# Side-chain replacements in a minibinder against an HPt domain

A phenylalanine sits at the heart of this site, with leucine, isoleucine and methionine beside it and glutamates around the rim. It belongs to an HPt domain-containing protein from Gammaproteobacteria, the target of an 89-residue minibinder. All structures here, and every gain, loss or tie, were computed rather than measured.

Target: MNEPVLDLVVFDEISNLMEGALSEFIDTYLENSPKLLKNIDQSLSQGDLSGVFHSAHQLKGGSGSIGAMQVFQLAKKIEALSRAGSAEGIDRQVSELQLAFDRVAAELRTYQ

Starting binder: MLLERGKVKVFRLDNGSYIKVEVDSDDNLVFYVKDKDDTYTEEDLKKILYHIARFFVGSSNELEVEKKEIKDENGVVVEKRYKFVIKIR

Modelled complex:
């Protein structure tokens, strides 16, 4: 993974745009992302690749908006695998995804 | 849905301006915006809203916009209110 944990070019842009609402923007990402990760795990265990796709798509979008590029790239990969109907390798990507989220969550909290 | 019906998320901007986000009865993402003191252009607001929407739906969708201006007794705009709707499907 060659992506930064938090892309500061992206993050500084949204930070300037949100101004006084930045902390609430960060809170929204930190509240939503664990729900999406849980949904990916549950959908995968049920063989529901459509559910995996949907949750990965949402996580990808939110991660791109805030600059969480490691999470973004992993979610993008899971999205592509689930869209292709390939369940192989998704569980390893999900394990890496959880670690990437933990890293960016720690960094994001420093800006609140 | 990451935002349940009946739940409202509020983003408090500077100067008392805010964005409220909720899900309507048709499962659309609805934003109610108060722009106090004419601080934000519609284009600036759309940028903010697309970023917020990506948290809930993952991508940008077409926005439907309703605008209202609130004027003082001299016809000067003192507040703008917007309703933006993003259809989830």
């Amino acid at each position: 993974m060659n992506e930064p944990v938090l892309d500061l070019v992206v993050f500084d842009e949204i930070s300037n745009l949100m101004e006084g609402a930045l902390s609430e923007f960060i809170d929204t990402y930190l509240e939503n992302s664990p729900k999406l990760l849980k949904n990916i795990d549950q959908s995968l265990s049920q063989g529901d690749l459509s559910g995996v796709f949907h949750s990965a798509h949402q996580l990808k979008g939110g991660s791109g908006s805030i600059g969480a590029m490691q999470v973004f790239q992993l979610a993008k990969k899971i999205e592509a695998l689930s869209r292709a109907g390939s369940a192989e390798g998704i569980d390893r990507q999900v394990s890496e995804l959880q670690l990437a989220f933990d890293r960016v969550a720690a960094e994001l909290r420093t800006y609140q | 849905m990451l935002l349940e019906r009946g739940k409202v998320k509020v983003f408090r901007l500077d100067n008392g301006s805010y964005i409220k986000v909720e899900v309507d009865s048709d499962d659309n993402l609805v934003f109610y915006v108060k722009d106090k003191d004419d601080t934000y252009t519609e284009e600036d607001l759309k940028k903010i809203l697309y970023h917020i929407a990506r948290f809930f739906v993952g991508s940008s969708n077409e926005l439907e916009v309703e605008k209202k201006e609130i004027k003082d007794e001299n016809g000067v705009v003192v507040e703008k209110r917007y309703k933006f709707v993003i259809k989830i499907r």

In the starting model, the binder's first helix lay against target L17, M18 and F25, while its first strand ran past target A21, E24 and T28. Each trial made one replacement in the incumbent, the best design up to that point.

## Trial 1: L13R

L13R left the modelled interaction about as strong as before, so the starting design stayed. Binder L13 had only grazed target M18 and A21, whereas arginine formed a salt bridge with E19. Its neighbours R12 and D14 lost hydrogen bonds to the target backbone, which may have cancelled the benefit.

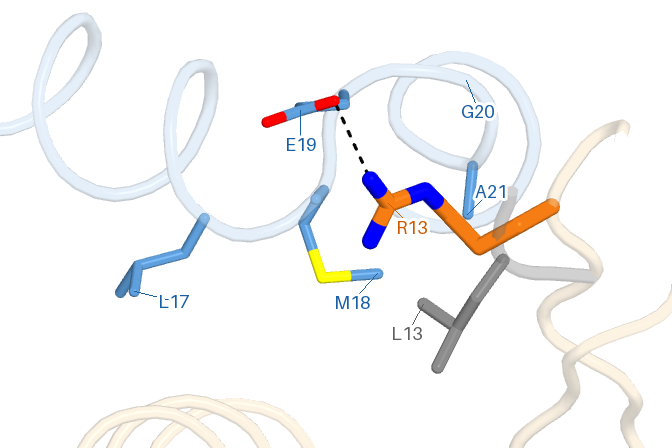
L13R beside target L17 to A21, with the old side chain gray, the new one orange and target residues blue. Each close-up shows one of several predicted models, with close polar atoms joined by dashes; the text counts only contacts that most of the models share.

## Trial 2: S59E

With S59E the modelled interaction grew stronger, and this design became the incumbent. Serine, in a binder loop, had scarcely reached target H57. The longer glutamate packed against it, plausibly extending the interface, and binder K9 also settled against target T28.

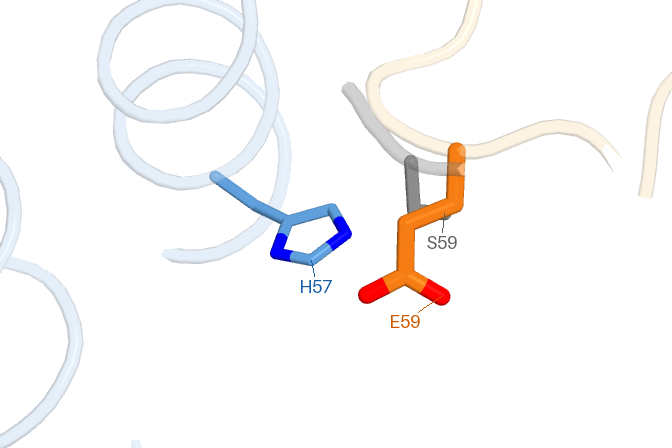
S59E beside target H57.

## Trial 3: I48Y

I48Y made the modelled interaction far weaker and was discarded. The binder's helical isoleucine had packed against target L17 and M18. With tyrosine, no reliable binding arrangement emerged, so the idea that its ring was too bulky remains an inference.

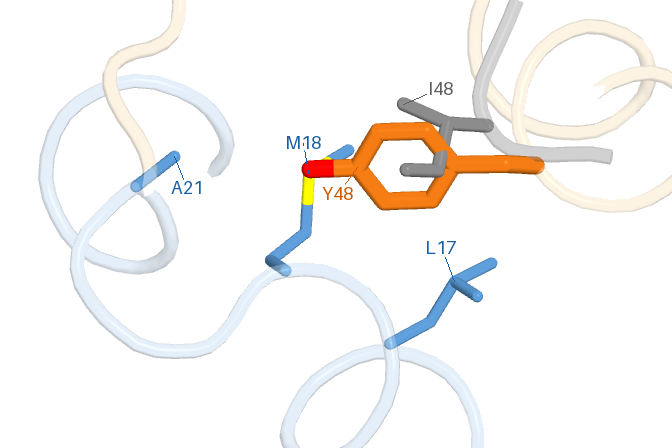
I48Y with target L17, M18 and A21.

## Trial 4: Y40F

Y40F weakened the modelled interaction sharply and was dropped. The binder's loop tyrosine had hydrogen-bonded to target E19, while phenylalanine, lacking the hydroxyl, kept no steady contact. Binder R12 also lost its backbone bond to target A21 and its salt bridge with E24, so the cost may have come from a wider shift.

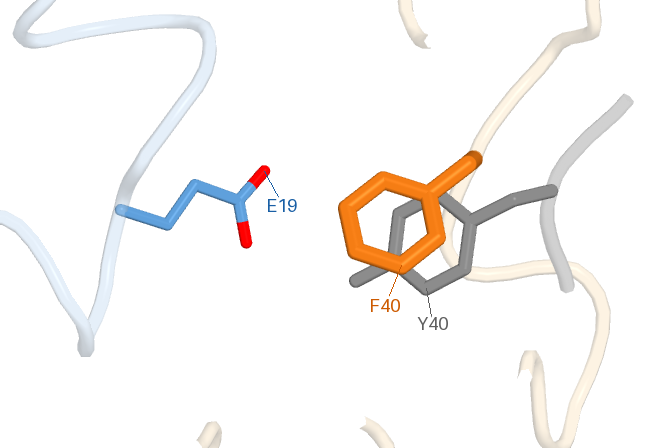
Y40F near target E19.

## Trial 5: F11M

After F11M the modelled interaction was much weaker, and phenylalanine stayed. That ring on the binder's first strand had covered target E24, F25 and T28, but methionine reached only E24. Binder R12 and D14 lost polar contacts too, suggesting that the ring helped seat the strand.

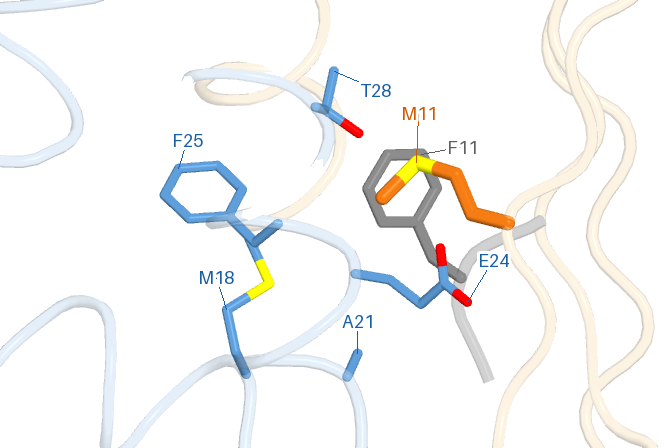
F11M with target M18, A21, E24, F25 and T28.

## Trial 6: L2M

L2M gave a weaker modelled interaction and was not kept. Leucine, near the binder's N terminus, had packed against target N32, K35 and L36. Methionine retained only L36, so the branched shape probably filled this patch better.

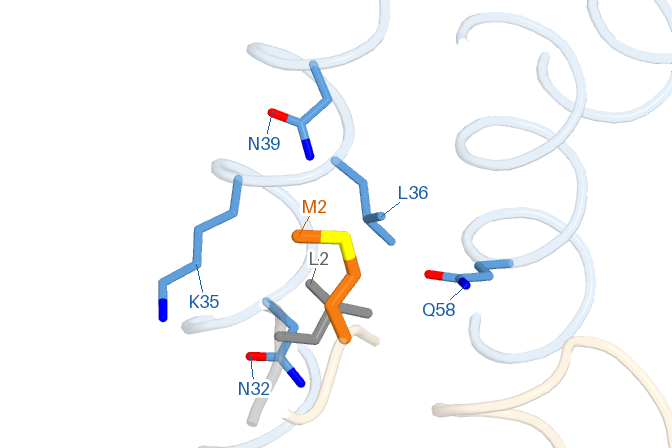
L2M with target N32, K35, L36, N39 and Q58.

## Trial 7: I52V

The modelled interaction weakened with I52V, leaving the incumbent in place. Binder I52 had touched both target M18 and F25. Valine, one carbon smaller, reached only F25 and presumably left the hydrophobic centre less well filled.

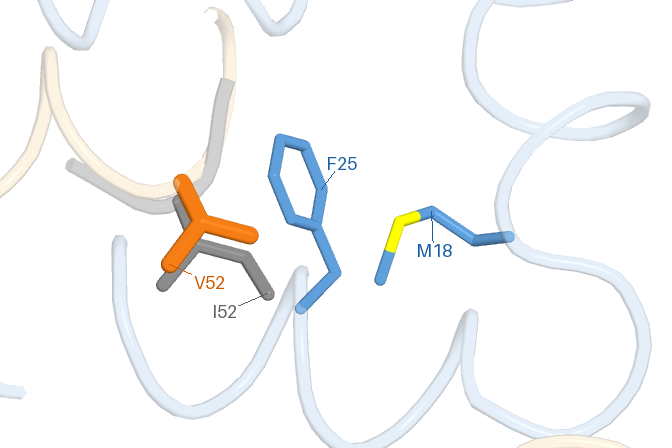
I52V against target M18 and F25.

## Trial 8: K9M

K9M weakened the modelled interaction and was set aside. Binder K9 had rested on target T28 and formed a salt bridge with E31. Methionine preserved the packing but had no charge to offer E31, a likely reason for the decline. Binder F11 also lost touch with T28.

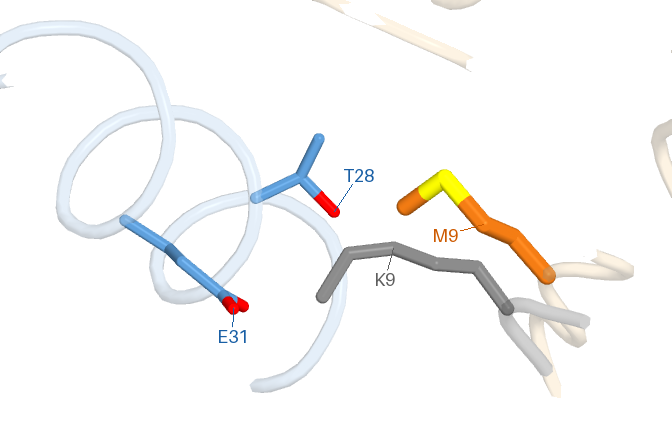
K9M with target T28 and E31.

## Trial 9: K9R

K9R barely changed the modelled interaction, so lysine remained. Arginine kept both the packing on target T28 and the E31 salt bridge. It added a hydrogen bond to target N32 but approached the positively charged K35, and those effects may have balanced.

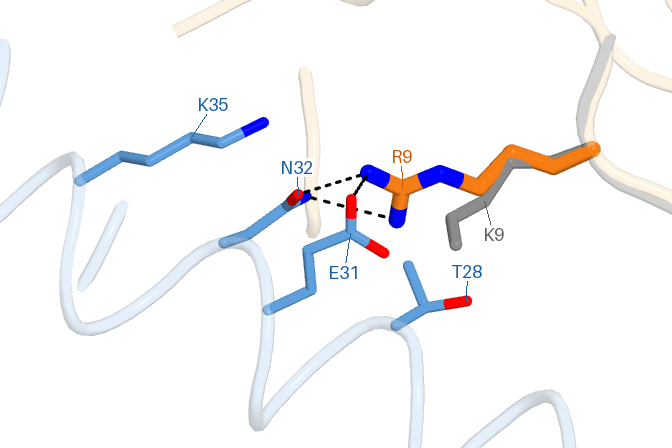
K9R among target T28, E31, N32 and K35.

## Trial 10: H51M

With H51M the modelled interaction became weaker, and the incumbent held. The binder's helical histidine had packed on target I14, F25 and S65 and hydrogen-bonded to S65. Methionine spread across E13, I14, L17 and F25 but bonded to S65 only through the backbone. Broader packing apparently could not make up for a polar side chain.

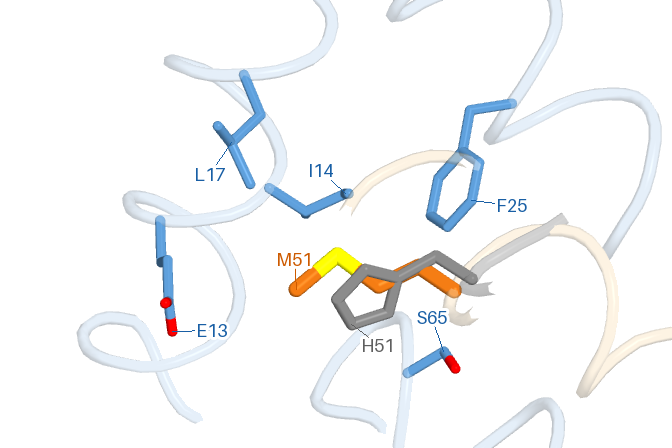
H51M with target E13, I14, L17, F25 and S65.

## Trial 11: F11L

F11L left the modelled interaction far weaker and was rejected. Like methionine, leucine kept target E24 but lost F25 and T28, and this time binder K9 lost its salt bridge with target E31. Hydrophobicity alone seemed insufficient without the ring's broad, flat face.

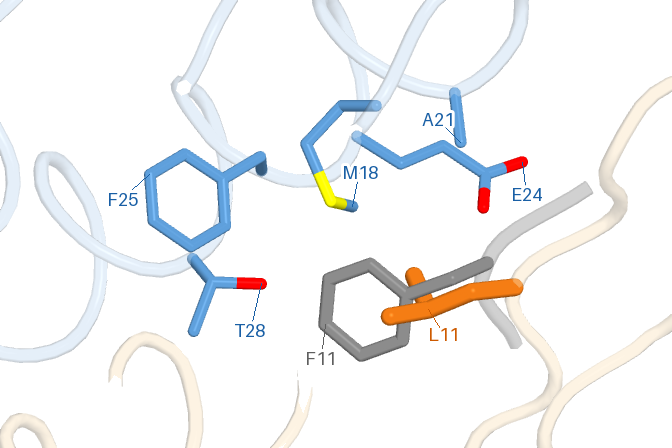
F11L with target M18, A21, E24, F25 and T28.

## Trial 12: H51R

H51R strengthened the modelled interaction and joined S59E in the incumbent. Arginine preserved histidine's packing on target I14, F25 and S65, formed a salt bridge with E13, and hydrogen-bonded to the backbone of V10 and S65. Its long stem and charged tip appeared well matched to a hydrophobic patch with a polar edge.

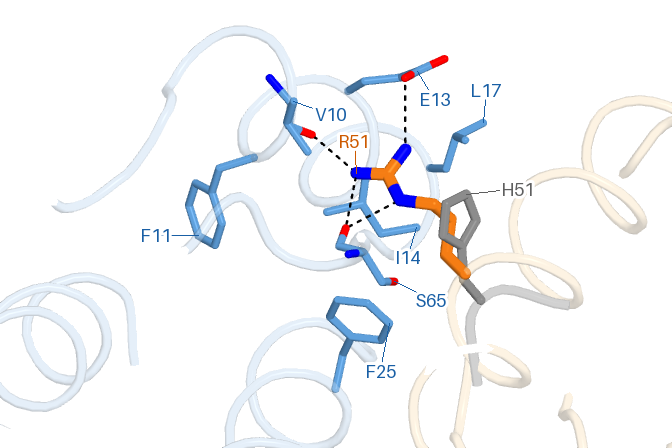
H51R among target V10, F11, E13, I14, L17, F25 and S65.

## Trial 13: F55H

F55H produced a much weaker modelled interaction and was not adopted. Histidine touched the same target residues as the binder's phenylalanine, namely F25, T28, Y29 and G62, and gained a backbone hydrogen bond with N32, although binder D44 left target L17. These contacts hardly explain so large a drop. Burying a smaller, more polar ring may have been costly.

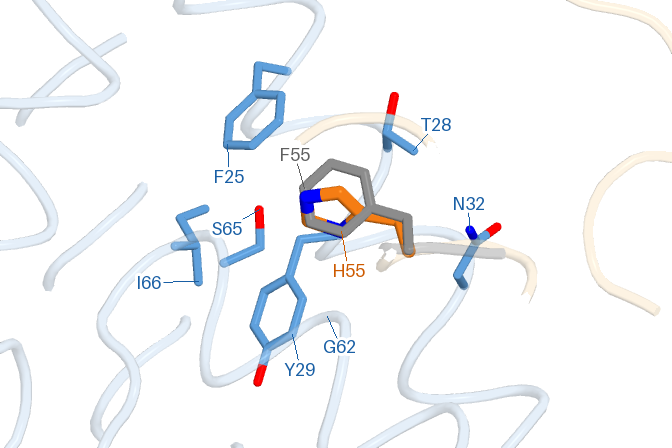
F55H with target F25, T28, Y29, N32, G62, S65 and I66.

## Trial 14: Y40P

The modelled interaction was essentially unchanged by Y40P, and tyrosine stayed. In this incumbent, binder Y40 only brushed target E19, and proline made no lasting contact. A hydrogen bond here therefore seemed dispensable, at least in this background. The contacts did not settle why phenylalanine had fared so much worse.

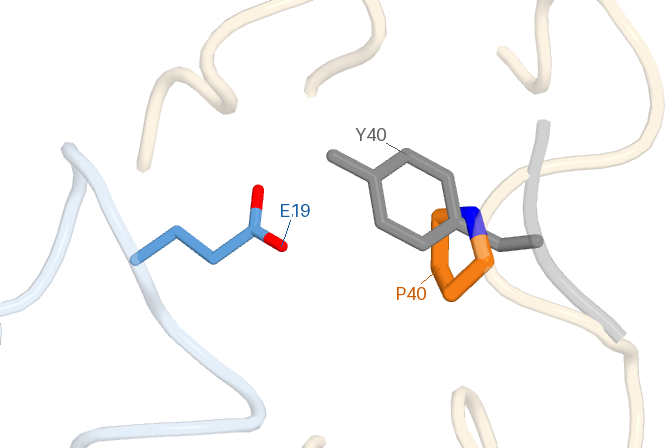
Y40P near target E19.

## Trial 15: E59D

E59D made little difference to the modelled interaction, so glutamate was retained. By now binder E59 both packed on target H57 and formed a salt bridge with K60. The shorter aspartate traded these for a hydrogen bond to H57, apparently an even exchange.

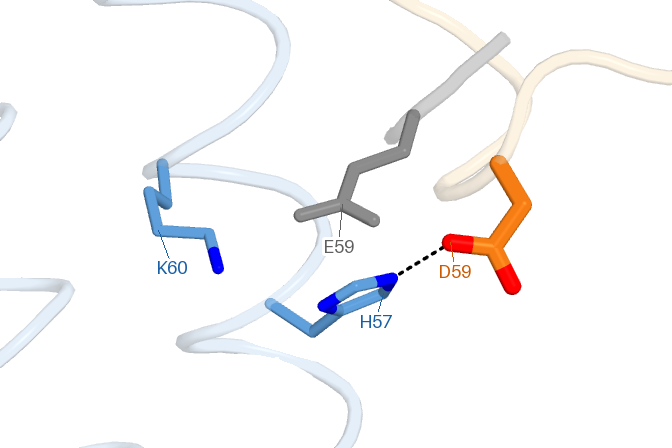
E59D with target H57 and K60.

## Trial 16: I48H

Under I48H the modelled interaction became far weaker, and isoleucine was kept. As with tyrosine, the binder could not be placed with confidence, so no new contacts could be read. The patch formed by target L17 and M18 may suit an aliphatic side chain better than a rigid, partly polar ring.

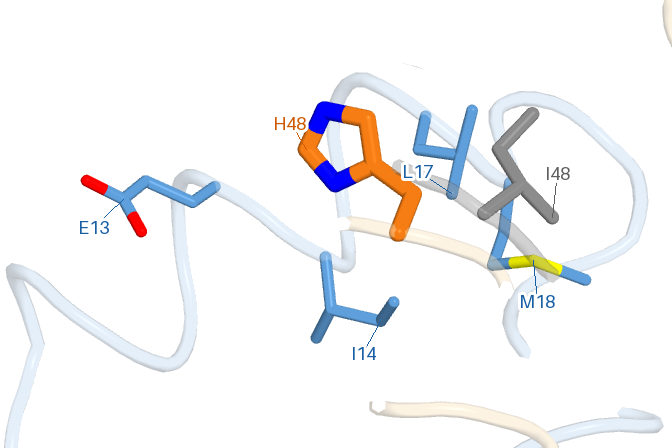
I48H with target E13, I14, L17 and M18.

## Trial 17: F11Y

F11Y made the modelled interaction stronger and entered the incumbent. Tyrosine kept the binder phenylalanine's packing against target M18, E24 and F25 while adding a hydrogen bond to T28. Unlike methionine and leucine, it preserved the aromatic ring, and its hydroxyl probably supplied the gain.

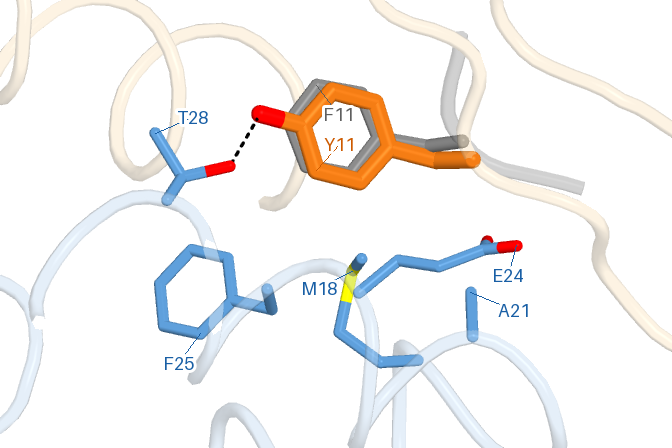
F11Y with target M18, A21, E24, F25 and T28.

## The resulting design

The best design overall carried S59E+H51R+F11Y. Its modelled interaction was far stronger than the starting binder's, and its interface was predicted with confidence.

Final binder: MLLERGKVKVYRLDNGSYIKVEVDSDDNLVFYVKDKDDTYTEEDLKKILYRIARFFVGESNELEVEKKEIKDENGVVVEKRYKFVIKIR

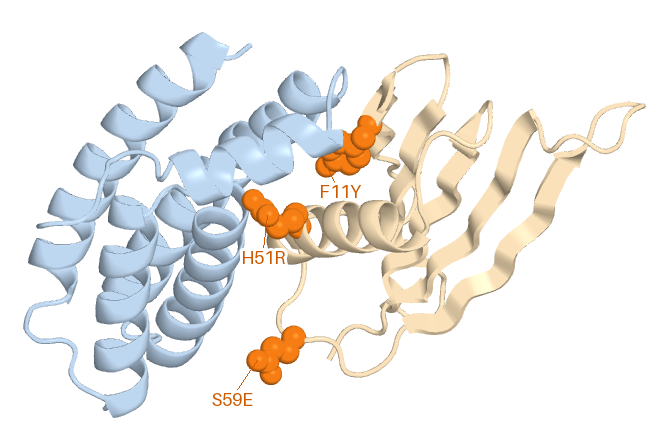
The final complex, with the target pale blue, the binder pale orange and the side chains changed from the start as orange spheres.

## What this target wants from a binder

The predictions favored close packing around target L17, M18 and F25: isoleucine at binder positions 48 and 52, phenylalanine at 55, and an aromatic ring at 11, preferably tyrosine bonding to target T28. Leucine at binder position 2 suited the patch around target L36.

Around that centre, they favored complementary charges: arginine at binder position 51 for target E13, and lysine or arginine at 9 for target E31. Either acidic residue served at binder position 59 near target H57, although that contact was not a firm feature of the final model.

The largest predicted losses came from tyrosine or histidine at binder position 48, removing the ring at 11, histidine at 55 and phenylalanine at 40. Valine at 52 and methionine at 2, 9 or 51 were also disfavored. New polar contacts tended to help the modelled interaction when the existing packing survived and nothing nearby offset them.